The target is a nucleotidyltransferase domain-containing protein from Chloroflexota, or possibly one domain of it, with the sequence: MMDEDNLTDLRQLLASQLARHSEIHFAVLYGSAAEGGPFRDLDVGLFVDRSAVPASRDWDFAFELAVELEAAISYPVDVRVINDASLPFRFSVSRGIPLLVNDEETWVNFLEWTWIMYFDFQPVAMQYLKEMK

The starting design is a 93-residue minibinder: MEEDEEIKKEIKEELLELYEEVVEEAEKMIKEGTFPNEREARAFEAYFLAFKRIFKKIMKFMEENPDLSVEQYKKAAKSIIQAIKIFKSLAKR

Predicted structure:
Amino acid sequence: MMDEDNLTDLRQLLASQLARHSEIHFAVLYGSAAEGGPFRDLDVGLFVDRSAVPASRDWDFAFELAVELEAAISYPVDVRVINDASLPFRFSVSRGIPLLVNDEETWVNFLEWTWIMYFDFQPVAMQYLKEMK
Amino acid sequence: MEEDEEIKKEIKEELLELYEEVVEEAEKMIKEGTFPNEREARAFEAYFLAFKRIFKKIMKFMEENPDLSVEQYKKAAKSIIQAIKIFKSLAKR
Repeated sequence: MMDEDNLTDLRQLLASQLARHSEIHFAVLYGSAAEGGPFRDLDVGLFVDRSAVPASRDWDFAFELAVELEAAISYPVDVRVINDASLPFRFSVSRGIPLLVNDEETWVNFLEWTWIMYFDFQPVAMQYLKEMK
Repeated sequence: MEEDEEIKKEIKEELLELYEEVVEEAEKMIKEGTFPNEREARAFEAYFLAFKRIFKKIMKFMEENPDLSVEQYKKAAKSIIQAIKIFKSLAKR
């Protein structure tokens, strides 16, 4: 397992590799590594451009990228596409360390939607959904 | 009830005080450039923007709906406090 000094180096390497992929709107390091705990792998969540990565390709895209990232940084990486993830999983990602943000408005909207919906203050969540039509 | 309105007022005042503290800290971090690179600085600014949007939406809702119960005010406060905790956690890095 790694300490935080090594994590900073791995974060920068991950960000450099992820930046090669224009299909990614944003990518977030989440899980134990992001929360400062011990970790055996790096969990990376991807929010992708659906015009470039259709939902049917999520598993293949994530698997191929995980192999690429592990090879590039010499450390195990688990990759997931989060566009259609459950609210609890989206919330876990929202608390992570952003590695790459190619589309800031998509990232801000993801955070806002996720936090409003997760906090379960239903009258505000319903108003928010109406405003997003 | 008059006691209920006092509680609502205290809740709103406490939330504004906490919000102002978070905003001051975040603006200081952005101004001082405490991030390892430009990419991470921009990502933090996006977190800050999302946090501000959430706070404003909840407070506006509370102001526009004065008939909300004390329990609804407490739920709104809990939501904002959760957002503040998340943001402070992110700011420590």

The site is largely helical. Along one stretch the target presents the nonpolar side chains of W107, V108, L111, W115 and I116, bordered by the acidic E104, E105 and E112. Beyond them lie F119, D120 and F121, and to one side is the segment from S94 to P98. The binder covers this surface with its second and third helices and its C-terminal tail. All structures and binding effects described here are predicted by computation, and none is measured. Each candidate is made from the best design so far, the incumbent, and compared with it.

The first candidate is K75->R + I86->L, in the binder's third helix, and its predicted interaction with the target benefits greatly. K75 rests against the target's F121, whereas R75 forms a salt bridge with the target's D120 and a hydrogen bond to its backbone. L86 keeps the target partners of I86, namely F91, W115 and F119, but branches farther from the backbone and generally suits a helix better. Either substitution could be responsible, since neither is tried alone. The pair is carried forward as the incumbent.

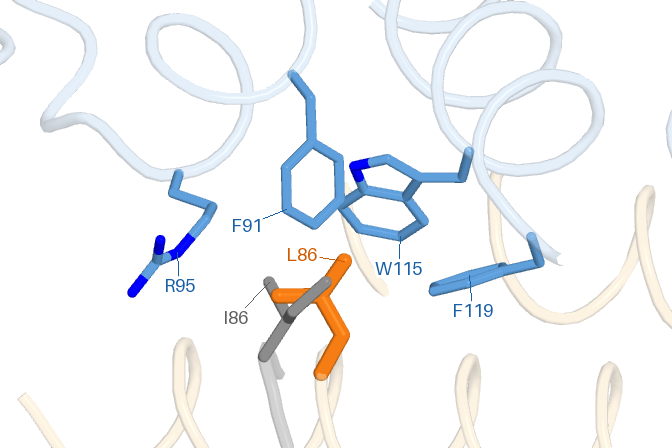
I86->L beside the target's F91, R95, W115 and F119, with the old side chain gray, the new one orange and target residues blue. Only one of the repeated predictions is pictured each time, with dashes for its possible hydrogen bonds; only those that persist from model to model count as bonds in the text.

The L90->Y variant is predicted to bind much less avidly than the incumbent. L90, late in the third helix, lies against the target's R95 and W115. Tyrosine leaves both for I97 and P98, and the binder's R42 loses a salt bridge to the target's E104. The long, hydroxyl-tipped side chain apparently cannot settle where leucine sits.

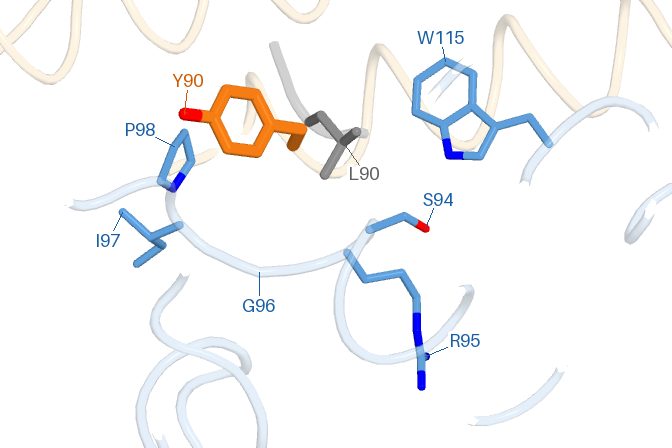
L90->Y with the target's W115 and S94 through P98.

For L86->W, the computed outcome is strongly negative for binding. Leucine fits among three aromatic target residues, F91, W115 and F119. Tryptophan keeps W115 and touches R95 but loses both phenylalanines, while the binder's L90 loses its own contact with R95. The indole is probably too bulky for this space.

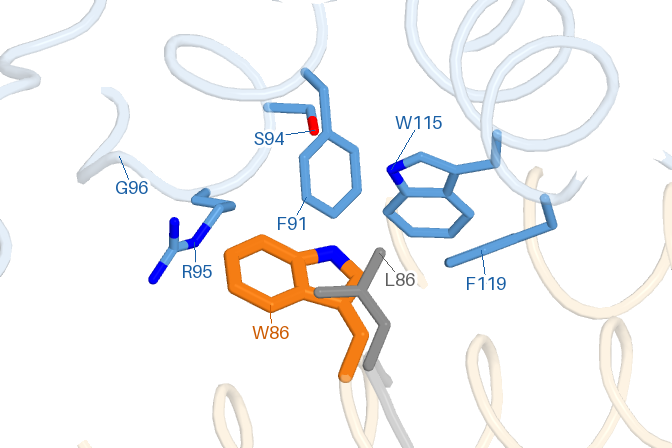
L86->W with the target's F91, R95, W115 and F119.

Next comes F61->W, which is predicted to bind about as tightly as the incumbent. This second-helix residue stays on the target's F121 and exchanges V124 for P123. There seems to be room for a larger ring but no reward for it, and F61 stays.

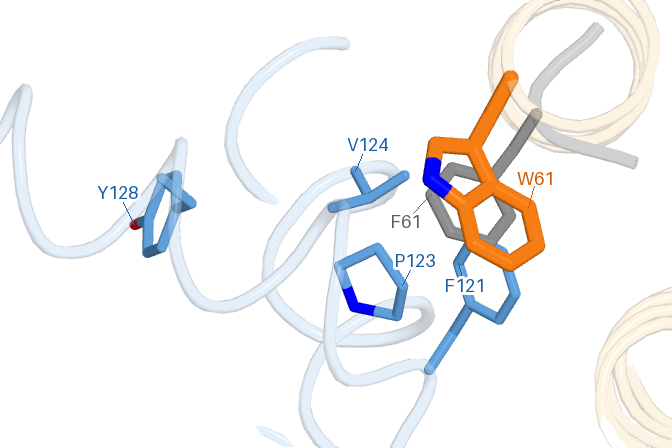
F61->W with the target's F121, P123, V124 and Y128.

With R93->I, the modelled interaction suffers. The binder's terminal arginine hydrogen-bonds to the backbone of the target's R95 and G96 and lies against G96 and I97. Isoleucine makes no lasting contact, presumably because it lacks both the reach and the hydrogen-bond donors of the arginine side chain.

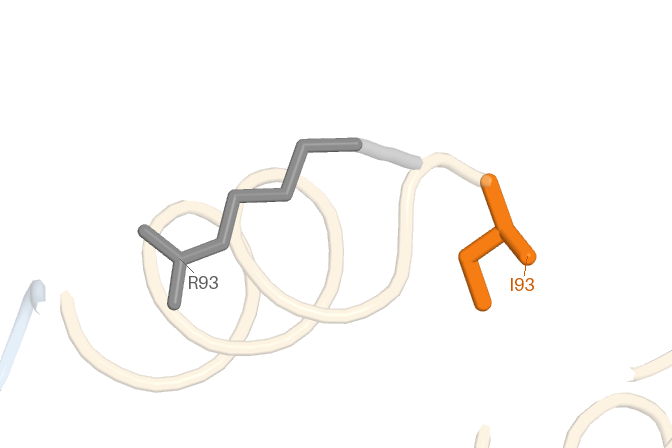
R93->I, with the old binder laid onto the new pose and no target residue near enough to be drawn.

The A50->R variant is expected to bind far less avidly than the incumbent. A50, in the second helix, points its methyl group at the target's L111 and W115. With arginine there, the complex cannot be modelled with confidence, so its contacts are unknown. A long, charged side chain is plausibly hard to accommodate against such a close, nonpolar surface.

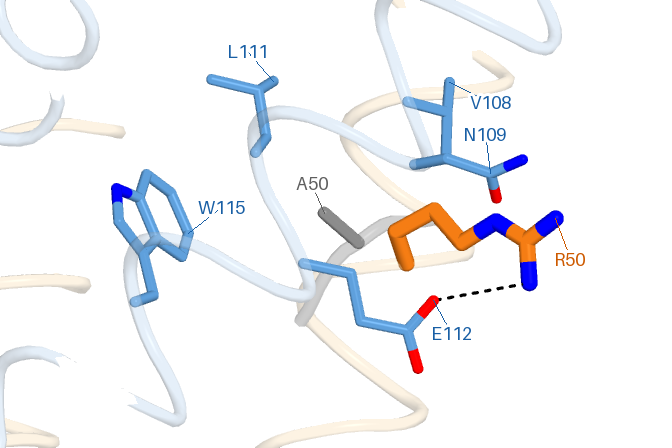
A50->R with the target's V108, N109, L111, E112 and W115.

At the same position, A50->V computes as flat for binding. Valine retains the target's L111 and W115 and adds V108 and E112, while elsewhere the binder's R75 loses its bonds to the target's D120. A small nonpolar residue appears to be tolerated, but its extra contacts bring no net gain, so alanine remains.

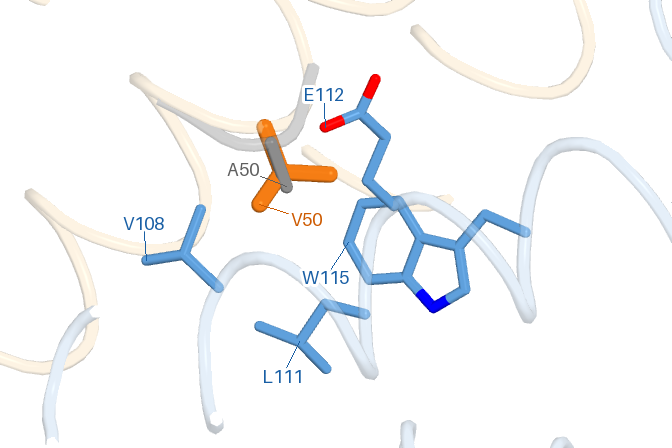
A50->V with the target's V108, L111, E112 and W115.

R53->H gives a much looser predicted binder than the incumbent. From the second helix, R53 forms salt bridges with the target's E105 and E112, hydrogen-bonds to N109 and lies across V108. Histidine keeps only a contact with E112. Being shorter and mostly uncharged at neutral pH, it probably cannot serve this acidic patch as a guanidinium group does.

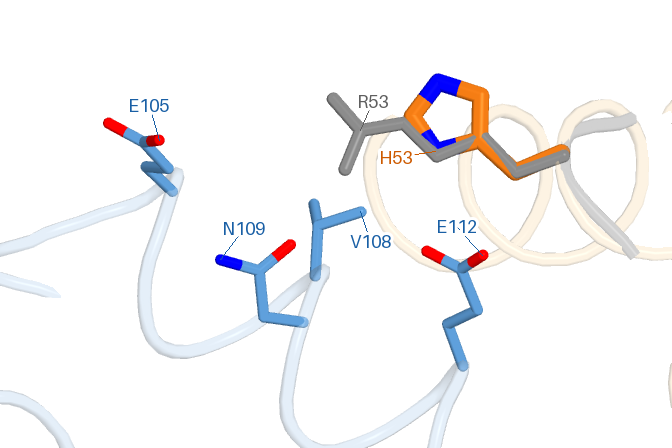
R53->H with the target's E105, V108, N109 and E112.

With A46->L, the predicted interaction benefits. Alanine at this second-helix position only grazes the target, whereas leucine sits firmly against the target's E104, W107 and V108. The binder's neighboring Y47 also gains contacts with the target's P98 and W107 and a hydrogen bond to the backbone of S94. Filling a mostly nonpolar gap seems to outweigh the losses, which include the salt bridge from the binder's R53 to the target's E112. This candidate becomes the incumbent, carrying L46, R75 and L86.

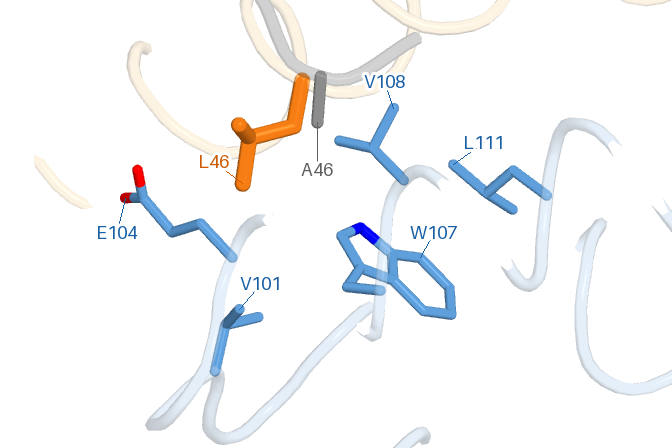
A46->L with the target's V101, E104, W107, V108 and L111.

The S79->V variant is expected to bind about as well as the new incumbent. S79, in the third helix, hydrogen-bonds to the backbone of the target's F119 and touches F121. Valine gives up the bond but lies against both residues. Nonpolar contact may compensate for the lost polar one, and serine is kept.

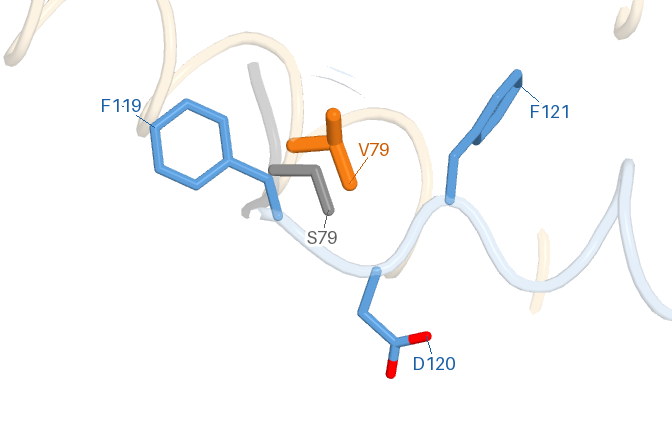
S79->V with the target's F119, D120 and F121.

The computed outcome of K57->R is flat. K57, in the second helix, forms a salt bridge with the target's E112 and touches Y128. Arginine preserves both interactions and adds a bridge to the target's E131 and a contact with V124. These additions do not register as a gain, perhaps because exposed charges are already well served by water, and lysine stays.

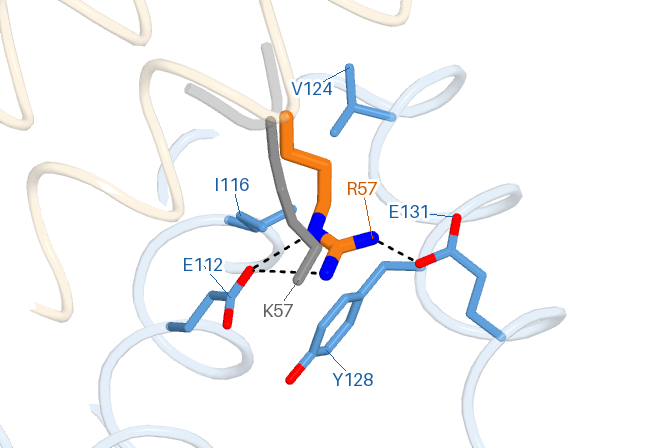
K57->R with the target's E112, I116, V124, Y128 and E131.

The combination A83->E + R93->N yields a looser predicted binder. In the third helix, glutamate touches the target's F119 as alanine does, but brings a charge next to the ring. At the terminus, asparagine loses the arginine's hold on the target's R95, G96 and I97. That loss echoes R93->I and could explain the result, although the two substitutions cannot be separated here.

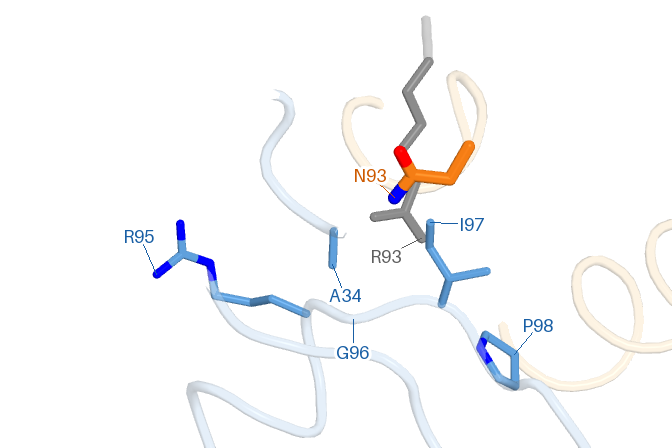
R93->N with the target's A34 and R95 through P98.

Under K74->E + Q82->N, both in the third helix, the modelled interaction is essentially unaffected. Position 74 has no stable contact with the target in either form, which may be why reversing its charge is tolerated. The shorter amide at 82 still reaches the target's F119. Neither substitution is retained.

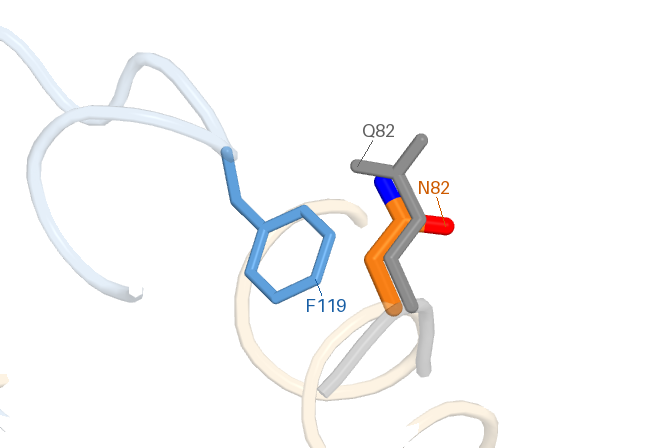
Q82->N beside the target's F119.

The K57->R + Q82->N variant is expected to bind about as avidly as the incumbent. N82 again touches the target's F119. R57 keeps the salt bridge to the target's E112, but now lies against W113 instead of Y128 and forms no bridge to E131. The pairing with E112 is thus common to lysine and both arginine variants, while the other contacts vary. The incumbent stands.

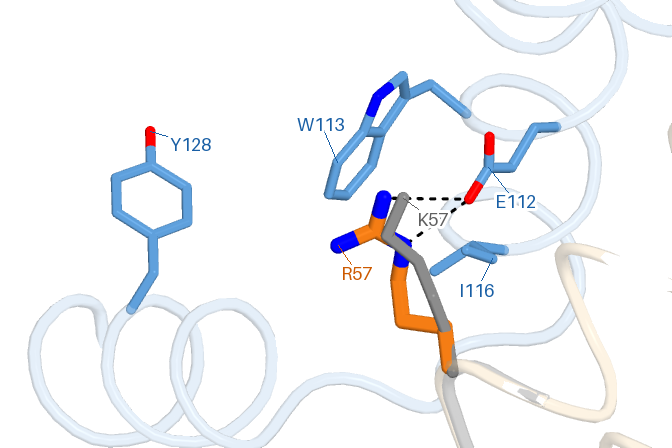
K57->R with the target's E112, W113, I116 and Y128.

L90->F computes as flat for binding and is not adopted. Phenylalanine keeps the leucine's contacts with the target's R95 and W115, both of which tyrosine abandons. An aromatic ring can therefore fit. The tyrosine hydroxyl, with its added length and polarity, is the likely source of the earlier penalty, although that candidate was built on the previous incumbent.

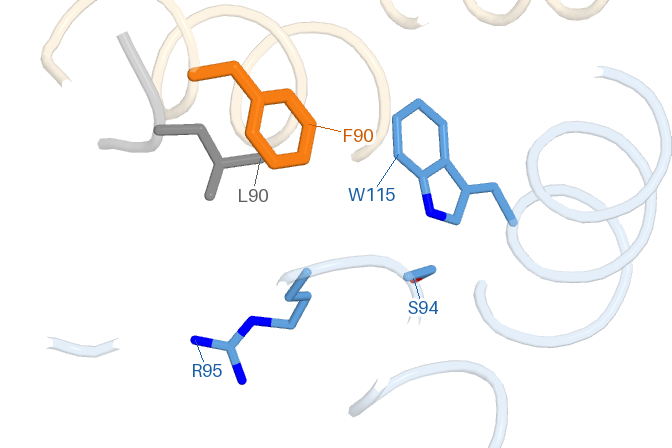
L90->F with the target's S94, R95 and W115.

With L46->G + L90->E, the predicted binder is far looser than the incumbent. Glycine scarcely meets the surface that L46 covers at the target's E104, W107 and V108, and it tends to destabilize a helix. Glutamate at 90 stays beside the target's R95 but forms no salt bridge with it and loses W115. Both substitutions remove nonpolar contact, and their shares of the decline are unknown.

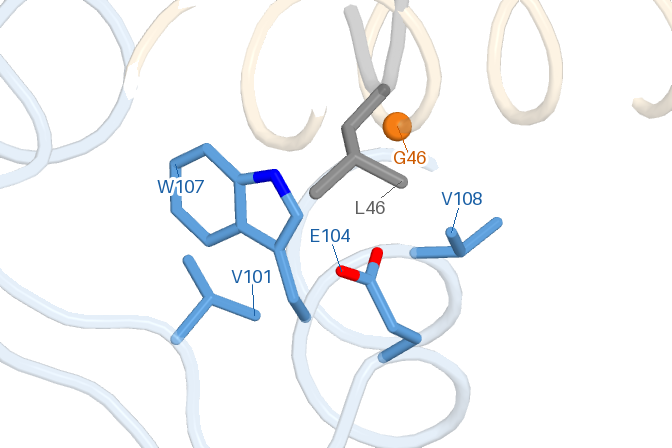
L46->G with the target's V101, E104, W107 and V108.

I80->L leaves the predicted interaction unaffected. Either side chain at this third-helix position merely brushes the target's F121, so exchanging one isomer for the other offers the target little that is new. Isoleucine remains.

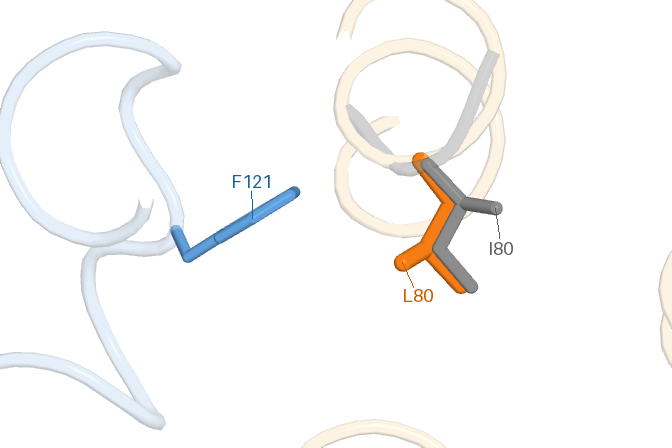
I80->L near the target's F121.

The L46->Q variant is predicted to bind less avidly than the incumbent. Glutamine touches the same target residues as leucine, E104, W107 and V108, and even hydrogen-bonds to the first two, while the binder's Y47 loses its bond to the backbone of the target's S94. The new bonds probably fail to repay the cost of stripping water from an amide. Taken with the alanine and glycine variants, this suggests that the position needs both bulk and nonpolar character.

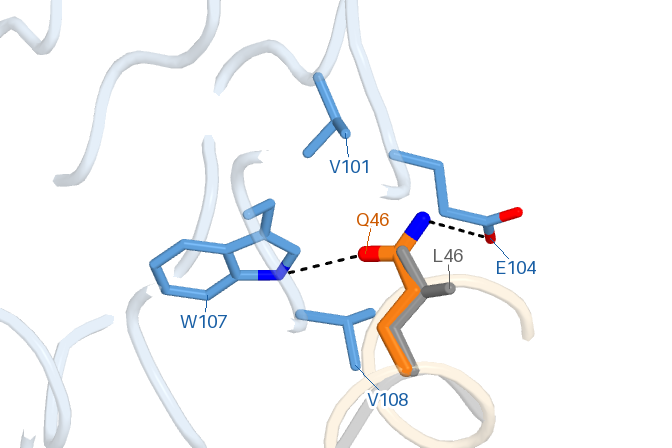
L46->Q with the target's V101, E104, W107 and V108.

The best design overall carries A46->L + K75->R + I86->L. Its interface is modelled with confidence, and it is predicted to bind far better than the starting design: MEEDEEIKKEIKEELLELYEEVVEEAEKMIKEGTFPNEREARAFELYFLAFKRIFKKIMKFMEENPDLSVEQYKRAAKSIIQAIKLFKSLAKR

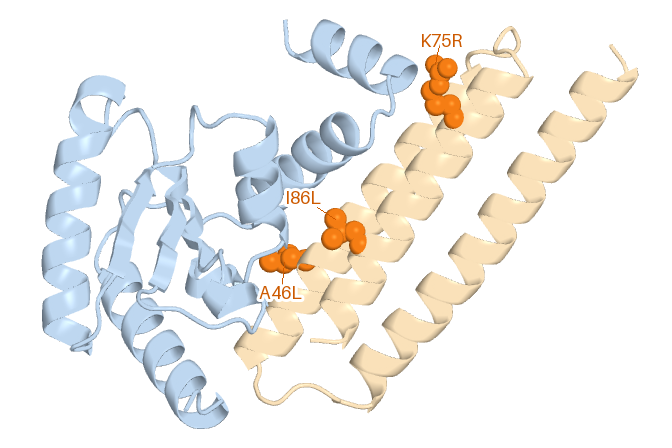
The whole final complex, with the target pale blue, the binder pale orange and the side chains that differ from the start shown as orange spheres.

Against this target, the predictions favor a nonpolar center with closely matched side chains. The binder does best with leucine at 46, over the target's W107 and V108, and with a small residue, alanine or valine, at 50, facing L111. Leucine suits 86, among the target's F91, W115 and F119, and leucine or phenylalanine suits 90, against R95 and W115. The binder's Y47 and I54 also cover the target's W115, though neither is varied here.

Around that center, the predictions favor long, basic side chains: arginine at 53 for the target's acidic patch, arginine at 93 for the backbone of R95 and G96, and lysine or arginine at 57 for E112. R75 arrives with a large predicted gain, but its role is uncertain, because it is never introduced alone and its bridge to the target's D120 does not persist in the final model. Binder positions 61, 74, 79, 80 and 82 accept the substitutions tried with little computed effect.

The predictions disfavor arginine at 50, tryptophan at 86, tyrosine at 90, a very small or polar residue at 46, and shorter replacements for the arginines at 53 and 93. An added hydrogen bond or salt bridge does not by itself improve predicted binding, as Q46 and R57 show.